The target was a flavin reductase like domain-containing protein from Pseudomonadota.

Target sequence: MFYETEKNDHGLPYNPYKSIVVPRPIGWISTLDQNGRVNLAPYSQFNNLGYDPPYVMFSASHKSAAGELKDSVANIIATGEFVCNMATYDLREAVARSSEIVDPEIDELSAVELTAEASRLVAPPRVAESPVHLECRFHTSLMLPGYNAANTTHVVVGQVLGVHIREDAFTPDGKIDIARLQPLARMGYQDYTSVSSVFEIVPEGPMAEALKAGLGGEAKGRR

Starting binder sequence: GEGVEIKSWVAIIWFDEDGKLRQLIIVWYEKNGEKREAVFELEDVPVEDLTKNVEEALEKVRAL

Modelled complex:
């Protein structure tokens, strides 16, 4: 089948677009409001953007007729800082619960029975139970129009300043053990998956040496 | 104004060297079928004004 996105006349009972840009990584983002209250929310419109320096992005959809930004977005632009916490299968219930809390006066970490851990470079805390944390500084954001004039997409770009990795997150040969961590991903609608297995494709073409060099853990010059 | 049709827009937000929040809004529109653009550069922007500033820019373009 084919449909134009502006007409949105696919004729299906569910919006197919919700489940075709998948699997989506989850940015589980902690921020502070101007009163020092912790906000924690998951964003399934999240990805890595680069390595030198590392950048990440997430986006949020806003109904601009209300004039309100999502709390995470408002906090990040007001304070300049946020933390991305890895969402995992073990944390799936807390991730889902954190998406349901809308009261801005609630400390979100306490409400989902998670432990706050201090960050090194930024003010927002980390989720102690998460195996990986990215301490981020706000870099730039974009606001994009919707087909409906009341709707806006807000993209937030952060520079990753610091990385925390739990010691048991590594394979014996020093790679991140994705199958052990079981990162959680959004599949659209109410569906999730977790990554429980990976496979390797070994390069054999003209770029093989350059690609192998890019895997290295060598200290200097790696980008 | 009559004959104005907004086609698209974007806003870009960042902190300048002095730590002040900046907002750049670009609006692409047609006036009597001719392609035009309007640029709005805003300095020292309160976070709470980001969406309002876009709405005001669009209204100004519609009035052209």
């Amino acid at each position: 089948m084919f449909y134009e996105t502006e007409k949105n006349d696919h004729g299906l009972p569910y919006n197919p677009y919700k489940s075709i840009v998948v699997p989506r990584p989850i940015g589980w983002i902690s921020t502070l409001d101007q009163n020092g209250r912790v906000n924690l929310a998951p964003y399934s419109q999240f990805n890595n953007l680069g390595y030198d320096p590392p950048y990440v992005m997430f986006s949020a959809s806003h109904k601009s007729a209300a004039g309100e930004l999502k709390d995470s977005v408002a906090n990040i632009i007001a304070t300049g800082e946020f933390v991305c916490n890895m969402a995992t299968y073990d944390l799936r219930e807390a991730v889902a619960r954190s998406s349901e809390i809308v009261d801005p006066e609630i400390d979100e970490l306490s409400a989902v029975e998670l432990t706050a851990e201090a960050s090194r470079l930024v003010a927002p805390p980390r989720v102690a139970e998460s195996p990986v944390h990215l301490e981020c500084r706000f870099h730039t954001s974009l606001m994009l129009p919707g087909y409906n004039a009341a709707n806006t997409t807000h993209v937030v770009v952060g520079q990753v300043l610091g990385v925390h990795i739990r010691e048991d997150a590594f394979t014996p040969d020093g790679k991140i053990d994705i199958a052990r961590l079981q990162p959680l991903a959004r599949m659209g609608y109410q569906d999730y998956t977790s990554v429980s297995s990976v496979f390797e494709i070994v390069p054999e073409g003209p770029m093989a040496e350059a690609l192998k060099a890019g895997l290295g853990g060598e200290a200097k010059g790696r980008r | 104004g009559e004959g104005v049709e907004i086609k698209s827009w974007v806003a870009i937000i960042w902190f300048d060297e002095d730590g002040k929040l900046r907002q750049l809004i670009i609006v692409w529109y047609e006036k009597n079928g001719e392609k035009r653009e309007a640029v709005f550069e805003l300095e020292d922007v309160p976070v709470e004004d980001l969406t309002k500033n876009v709405e005001e820019a669009l209204e100004k373009v519609r009035a052209l």

All structures and binding outcomes described here were predicted from models of the complex, not measured.

The first variant combined p.Ala11Thr, p.Leu21Met and p.Leu50Ala. Ala11, in the binder's first strand, had formed a backbone hydrogen bond with target Met143 and rested against it, while Leu21 in the second strand and Leu50 in the helix had touched target Ile77. Together the substitutions likely made the binder looser than the parent sequence, here the starting design. The variant could not be placed reliably on the target, and no single substitution could be blamed.

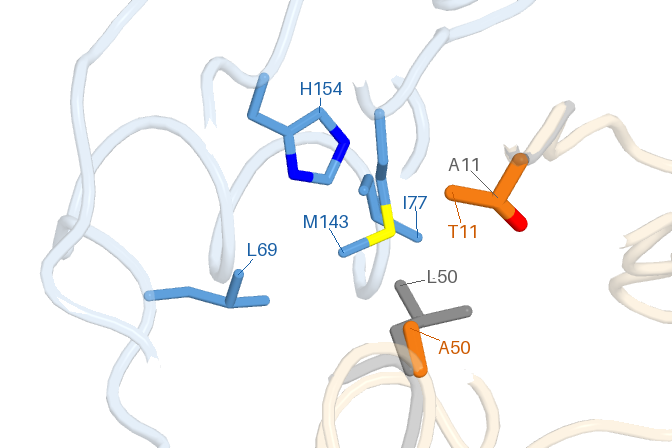
p.Ala11Thr and p.Leu50Ala, overlaid on the parent's pose near target Ile77 and Met143, with old side chains gray, new ones orange and target residues blue. Only one of the repeated predictions is pictured each time, with dashes for its possible hydrogen bonds; the discussion ignores those that don't recur across predictions.

The substitution p.Ile13Leu changed a first-strand residue that had paired its backbone with target Ser141 and leaned on Met143. For this variant, the interface was predicted to bind worse. Its position on the target was uncertain. Isoleucine branches close to the backbone and favors strands, so leucine may have supported the pairing less well.

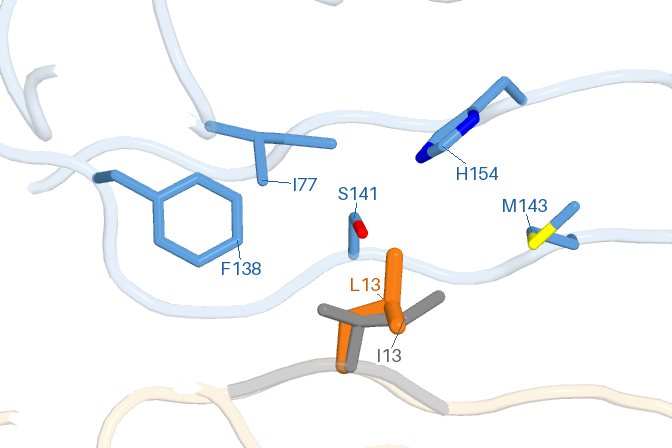
p.Ile13Leu near target Ser141 and Met143.

With p.Ala11Glu, a charged residue replaced the alanine beside target Met143. The computed effect on binding, judged against the parent sequence, was a reduction. No dependable binding geometry emerged, possibly because a long acidic side chain fitted poorly where a methyl group had met methionine.

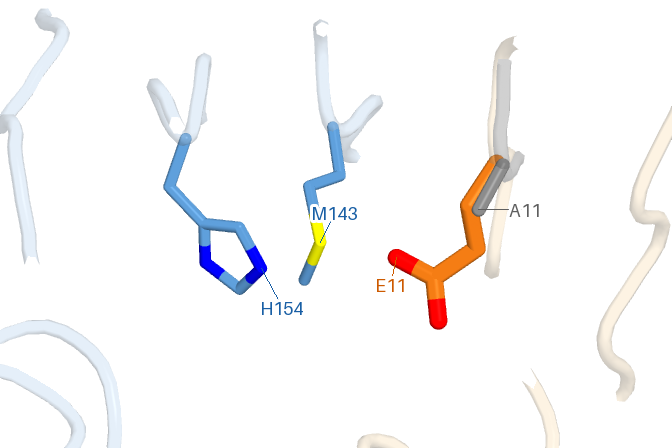
p.Ala11Glu near target Met143 and His154.

The p.Ala11Leu variant placed a larger hydrocarbon at the same contact with target Met143. It was predicted to be the weaker binder, and its placement was again unresolved. Since leucine is uncharged, size seemed a likelier common explanation than polarity.

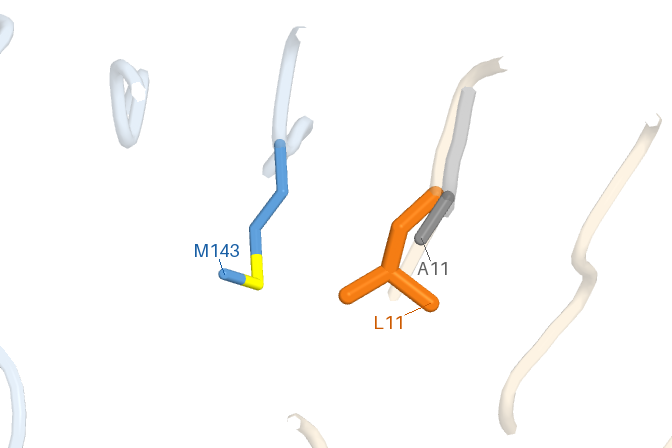
p.Ala11Leu beside target Met143.

The substitutions p.Val47Trp, p.Thr51Met and p.Val54Trp enlarged one face of the binder's helix. Val47 had touched target Ala74, Ile77 and Ala78, Thr51 had grazed Gly67, Leu69 and Met143, and Val54 had met Met143. The combination likely disfavored complex formation. The model settled on no clear arrangement; the tryptophans may have crowded the interface, although their effects were not separated.

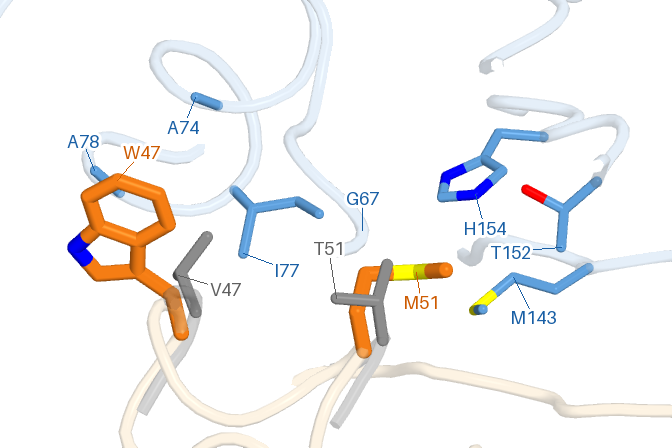
p.Val47Trp and p.Thr51Met near target Gly67, Ala74, Ile77, Ala78 and Met143.

Another variant joined p.Val10Leu, p.Ala11Leu and p.Val47Pro. Binder Val10 had brushed target Met143 and Leu144, Ala11 had paired with Met143, and Val47 had lain against the target helix carrying Ile77. Under these substitutions, predicted affinity went down, and the binding geometry was uncertain. Leu11 had already been unfavorable alone, so little could be learned about the other changes. The starting design remained the parent sequence.

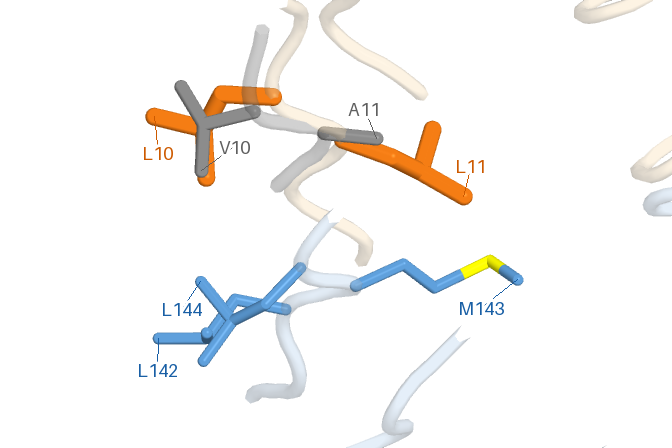
p.Val10Leu and p.Ala11Leu beside target Leu142, Met143 and Leu144.

The substitution p.Phe15Arg replaced a first-strand aromatic ring that had contacted target Ile77 and Phe138. It likely made the binder far tighter, and the variant became the parent sequence. Arg15 formed hydrogen bonds to the backbone of target Ile77 and Ala78. These residues lie near the end of a helix, where exposed carbonyl oxygens can welcome a positively charged donor. Arginine probably supplied a helix cap that phenylalanine could not.

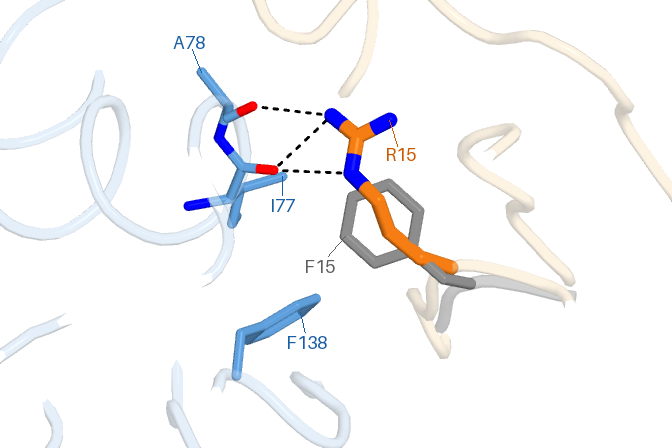
p.Phe15Arg near target Ile77, Ala78 and Phe138.

In p.Val47Lys, lysine replaced the binder valine lying against target Ala74, Ile77 and Ala78. The modelled interface bound far worse. Lys47 reached the same residues, but binder Arg15 lost its hydrogen bond to Ala78. A charge probably suited this nonpolar patch poorly and may also have disturbed the nearby arginine.

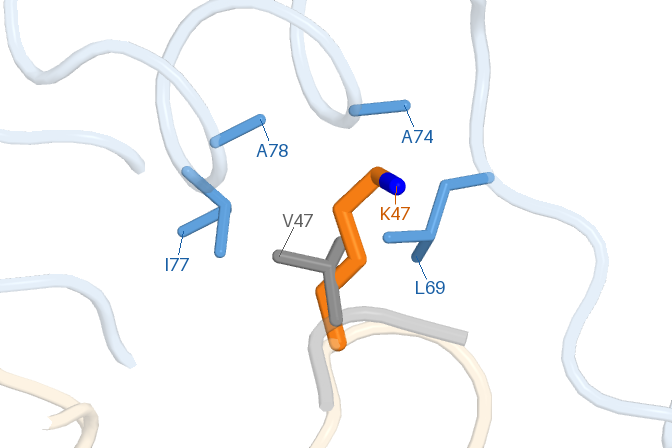
p.Val47Lys against target Ala74, Ile77 and Ala78.

The substitution p.Trp14Phe reduced a first-strand ring that had only skimmed target Phe138, His139 and Thr140. Its predicted effect on binding was a reduction. Phe14 made the same faint contacts, which left the loss unexplained.

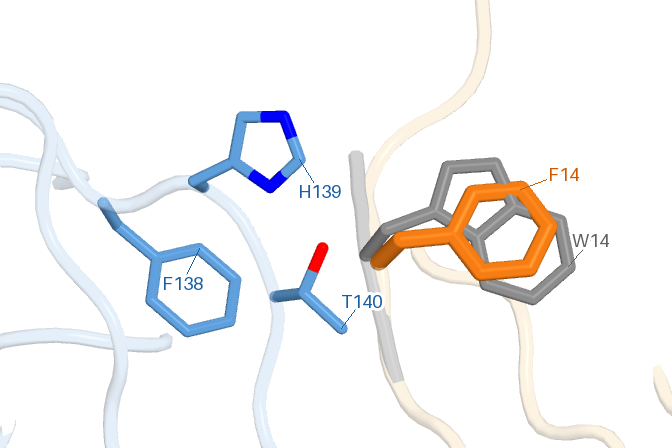
p.Trp14Phe near target Phe138, His139 and Thr140.

A variant carrying p.Ala11Glu, p.Ile13Ser and p.Arg15Ile altered the binder residues that had paired with target Met143 and Ser141 and hydrogen-bonded to Ile77 and Ala78. It was computed to be much the weaker binder. The strand pairing survived, and Glu11 added a hydrogen bond to the Met143 backbone. However, binder Ser13 and Val54 no longer rested on Met143, and Ile15 touched only target Phe138. Loss of the helix cap and of packing around the methionine plausibly both contributed.

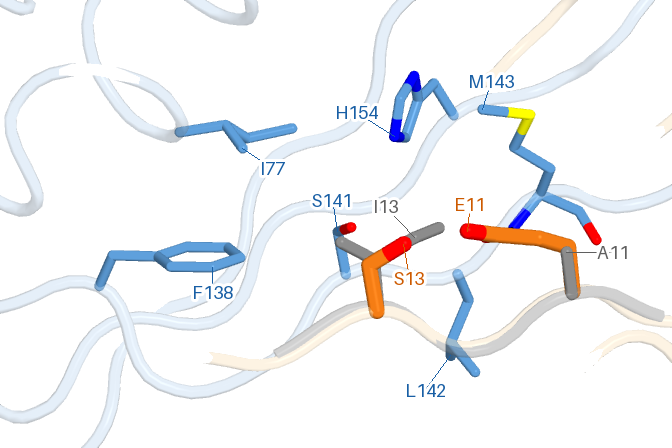
p.Ala11Glu and p.Ile13Ser near target Ser141, Leu142 and Met143.

The substitutions p.Trp9Phe, p.Leu21Trp and p.Val47Ala were made together. Binder Trp9 had covered target Met143, Leu144, Pro145 and Thr152, while Leu21 and Val47 had shared Ile77. The set likely disfavored complex formation strongly. No trustworthy placement was found. Shrinking some nonpolar contacts while enlarging another may have spoiled the fit, but the individual costs remained unknown.

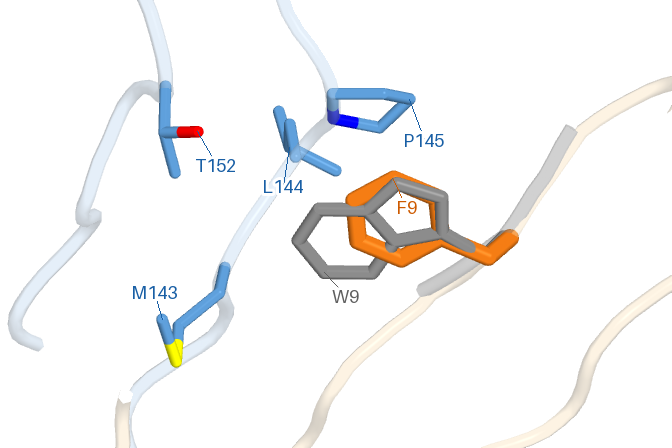
p.Trp9Phe, overlaid on the parent's pose, near target Met143, Leu144, Pro145 and Thr152.

The next variant combined p.Ile13Asn, p.Thr51Met and p.Glu55Met. In the parent sequence, Ile13 had paired with target Ser141 and touched Met143, Thr51 had hydrogen-bonded to the backbone of target Gly67, and Glu55 in the binder's helix had made no lasting contact. Under these substitutions, predicted affinity went up, and all were carried forward. Asn13 kept the backbone pairing and added a hydrogen bond to Ser141. Met51 exchanged the threonine's hydrogen bond for broader contact with target Gly67, Leu69, Met143 and Thr152, while Met55 stayed uninvolved. The gains at positions 13 and 51 may have outweighed the lost contacts of binder Arg15 with Ala78 and Val47 with Ala74, though neither gain was isolated.

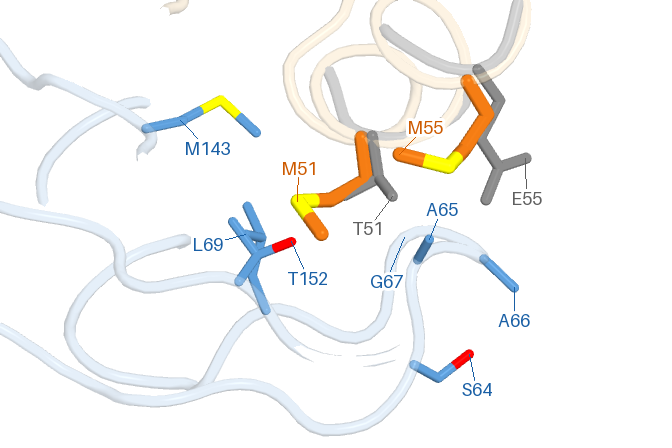
p.Thr51Met and p.Glu55Met, shown with target Gly67, Leu69, Met143 and Thr152.

The substitution p.Leu21Val shortened the second-strand residue touching target Ile77. It likely made the binder tighter, and this variant became the parent sequence. Val21 still met Ile77, while binder Arg15 regained its hydrogen bond to Ala78 and came against target Thr79 and Gly80. The smaller, strand-favoring residue may have let the arginine settle more closely around the helix end.

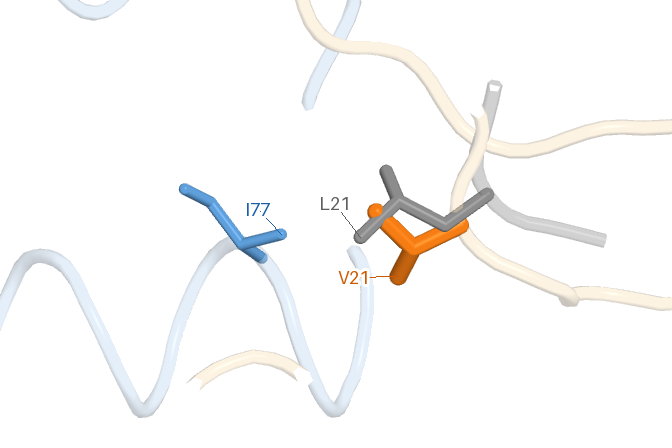
p.Leu21Val beside target Ile77.

With p.Ala11Val, a small branched side chain replaced the alanine paired with target Met143. The interface was predicted to bind far worse. Val11 retained both the backbone hydrogen bond and the side-chain contact, so no missing interaction explained the result. Taken with the earlier substitutions here, it suggested that there was little room beyond a methyl group.

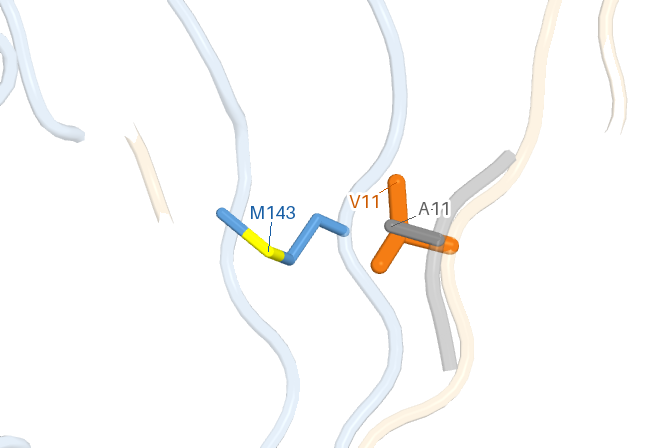
p.Ala11Val beside target Met143.

The substitution p.Ser8Ala removed a hydroxyl from a first-strand residue at the fringe of target Pro145. The computed effect on binding was a reduction. Ala8 had no persistent contact with the target, but so faint an original contact offered little explanation.

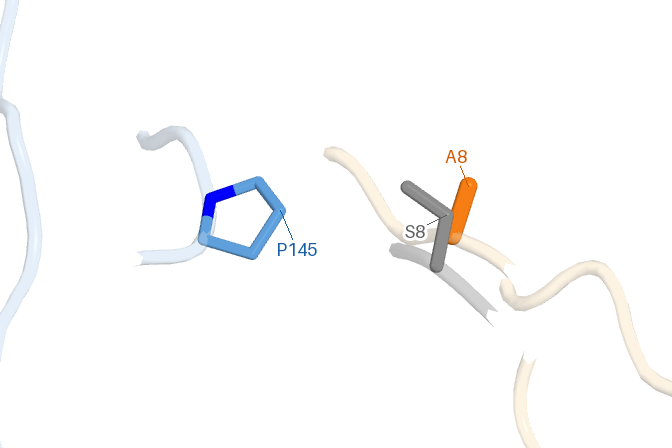
p.Ser8Ala near target Pro145.

The p.Asn13Leu variant replaced the binder residue that had bonded to target Ser141 through both backbone and side chain. It was predicted to be a much weaker binder than its parent. Leu13 kept the backbone pairing and lay against Ser141 and Met143, and binder Trp9 gained contact with target Thr152, but the side-chain hydrogen bond was gone. The added packing apparently could not replace it. Leucine had also fared worse than isoleucine here, so its shape may have been a further handicap.

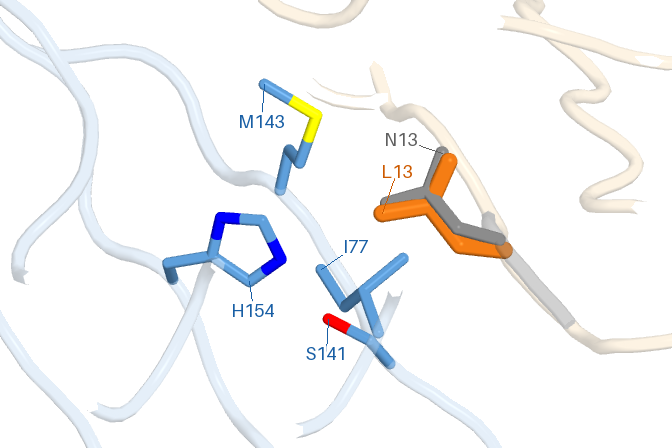
p.Asn13Leu near target Ser141 and Met143.

In p.Arg15Lys, another basic residue replaced the arginine that had bonded to the backbone of target Ile77 and Ala78 and touched Thr79, Gly80 and Phe138. This likely left complex formation about unaffected, and the parent sequence was kept. Lys15 preserved the hydrogen bonds and the Phe138 contact, though not those with Thr79 and Gly80, while binder Met51 traded target Leu69 for His62. A long, positively charged donor thus seemed to matter more than arginine itself.

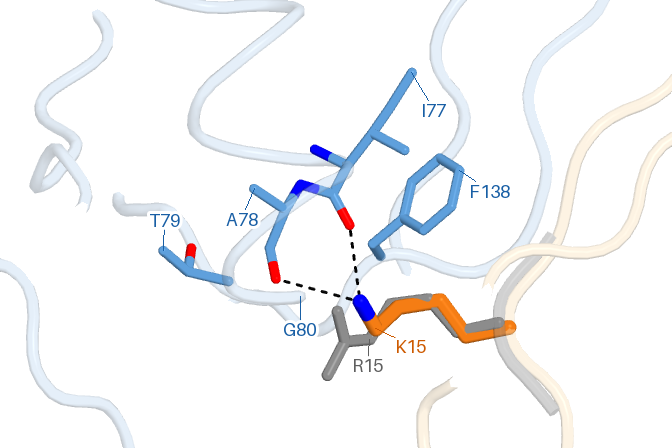
p.Arg15Lys near target Ile77, Ala78, Thr79, Gly80 and Phe138.

A further variant combined p.Ile12Lys, p.Val47Tyr and p.Met51Tyr. Ile12, in the binder's first strand, had touched target Leu142, Val47 had met Ala74, Ile77 and Ala78, and Met51 had lain among Ser64, Gly67, Leu69, Met143 and Thr152. Under these substitutions, predicted affinity went down. Lys12 still met Leu142, Tyr47 also reached Leu69, and Tyr51 contacted target His62, Ala66, Gly67 and Thr152 and hydrogen-bonded to the backbone of Ala149. Binder Asn13 gained a backbone hydrogen bond with target Thr140. Yet neither Tyr51 nor binder Val54 touched Met143, and uncovering it may have cost more than the new contacts returned.

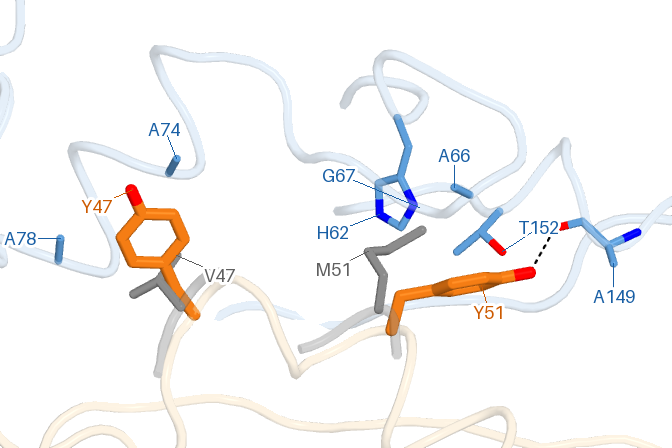
p.Val47Tyr and p.Met51Tyr near target His62, Gly67, Ala74, Ala78, Ala149 and Thr152.

The best design overall carried p.Ile13Asn, p.Phe15Arg, p.Leu21Val, p.Thr51Met and p.Glu55Met. Its interface was modelled with confidence, and it was predicted to bind far better than the starting design.

Final binder sequence: GEGVEIKSWVAINWRDEDGKVRQLIIVWYEKNGEKREAVFELEDVPVEDLMKNVMEALEKVRAL

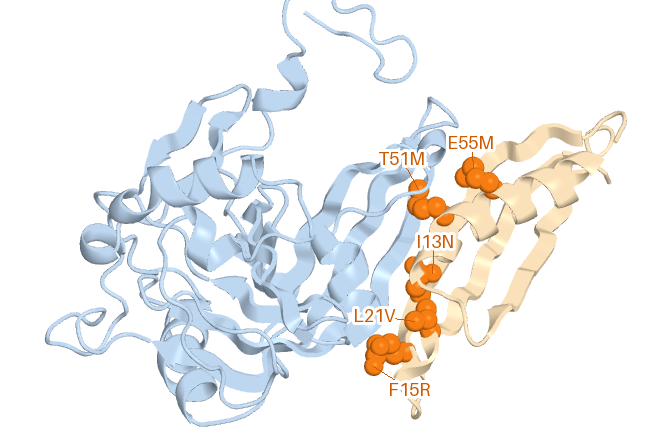
The final complex, with the target pale blue, the binder pale orange and side chains that differ from the start as orange spheres.

For this target, the predictions favored a binder strand paired with target Ser141 and Met143, with alanine at binder position 11 and a hydrogen-bonding asparagine at 13. They favored arginine or lysine at 15 to engage the backbone of target Ile77 and Ala78. Nonpolar side chains completed the interface: binder Val21, Val47 and Leu50 around Ile77, Trp9, Met51 and Val54 around Met143, and Ile12 against Leu142, although several were never varied alone. The predictions also favored keeping binder Ser8 and Trp14, for reasons their contacts did not reveal. They argued against side chains larger than alanine at 11, leucine at 13, lysine at 47 and, less certainly, bulky aromatic rings on the binder's helix.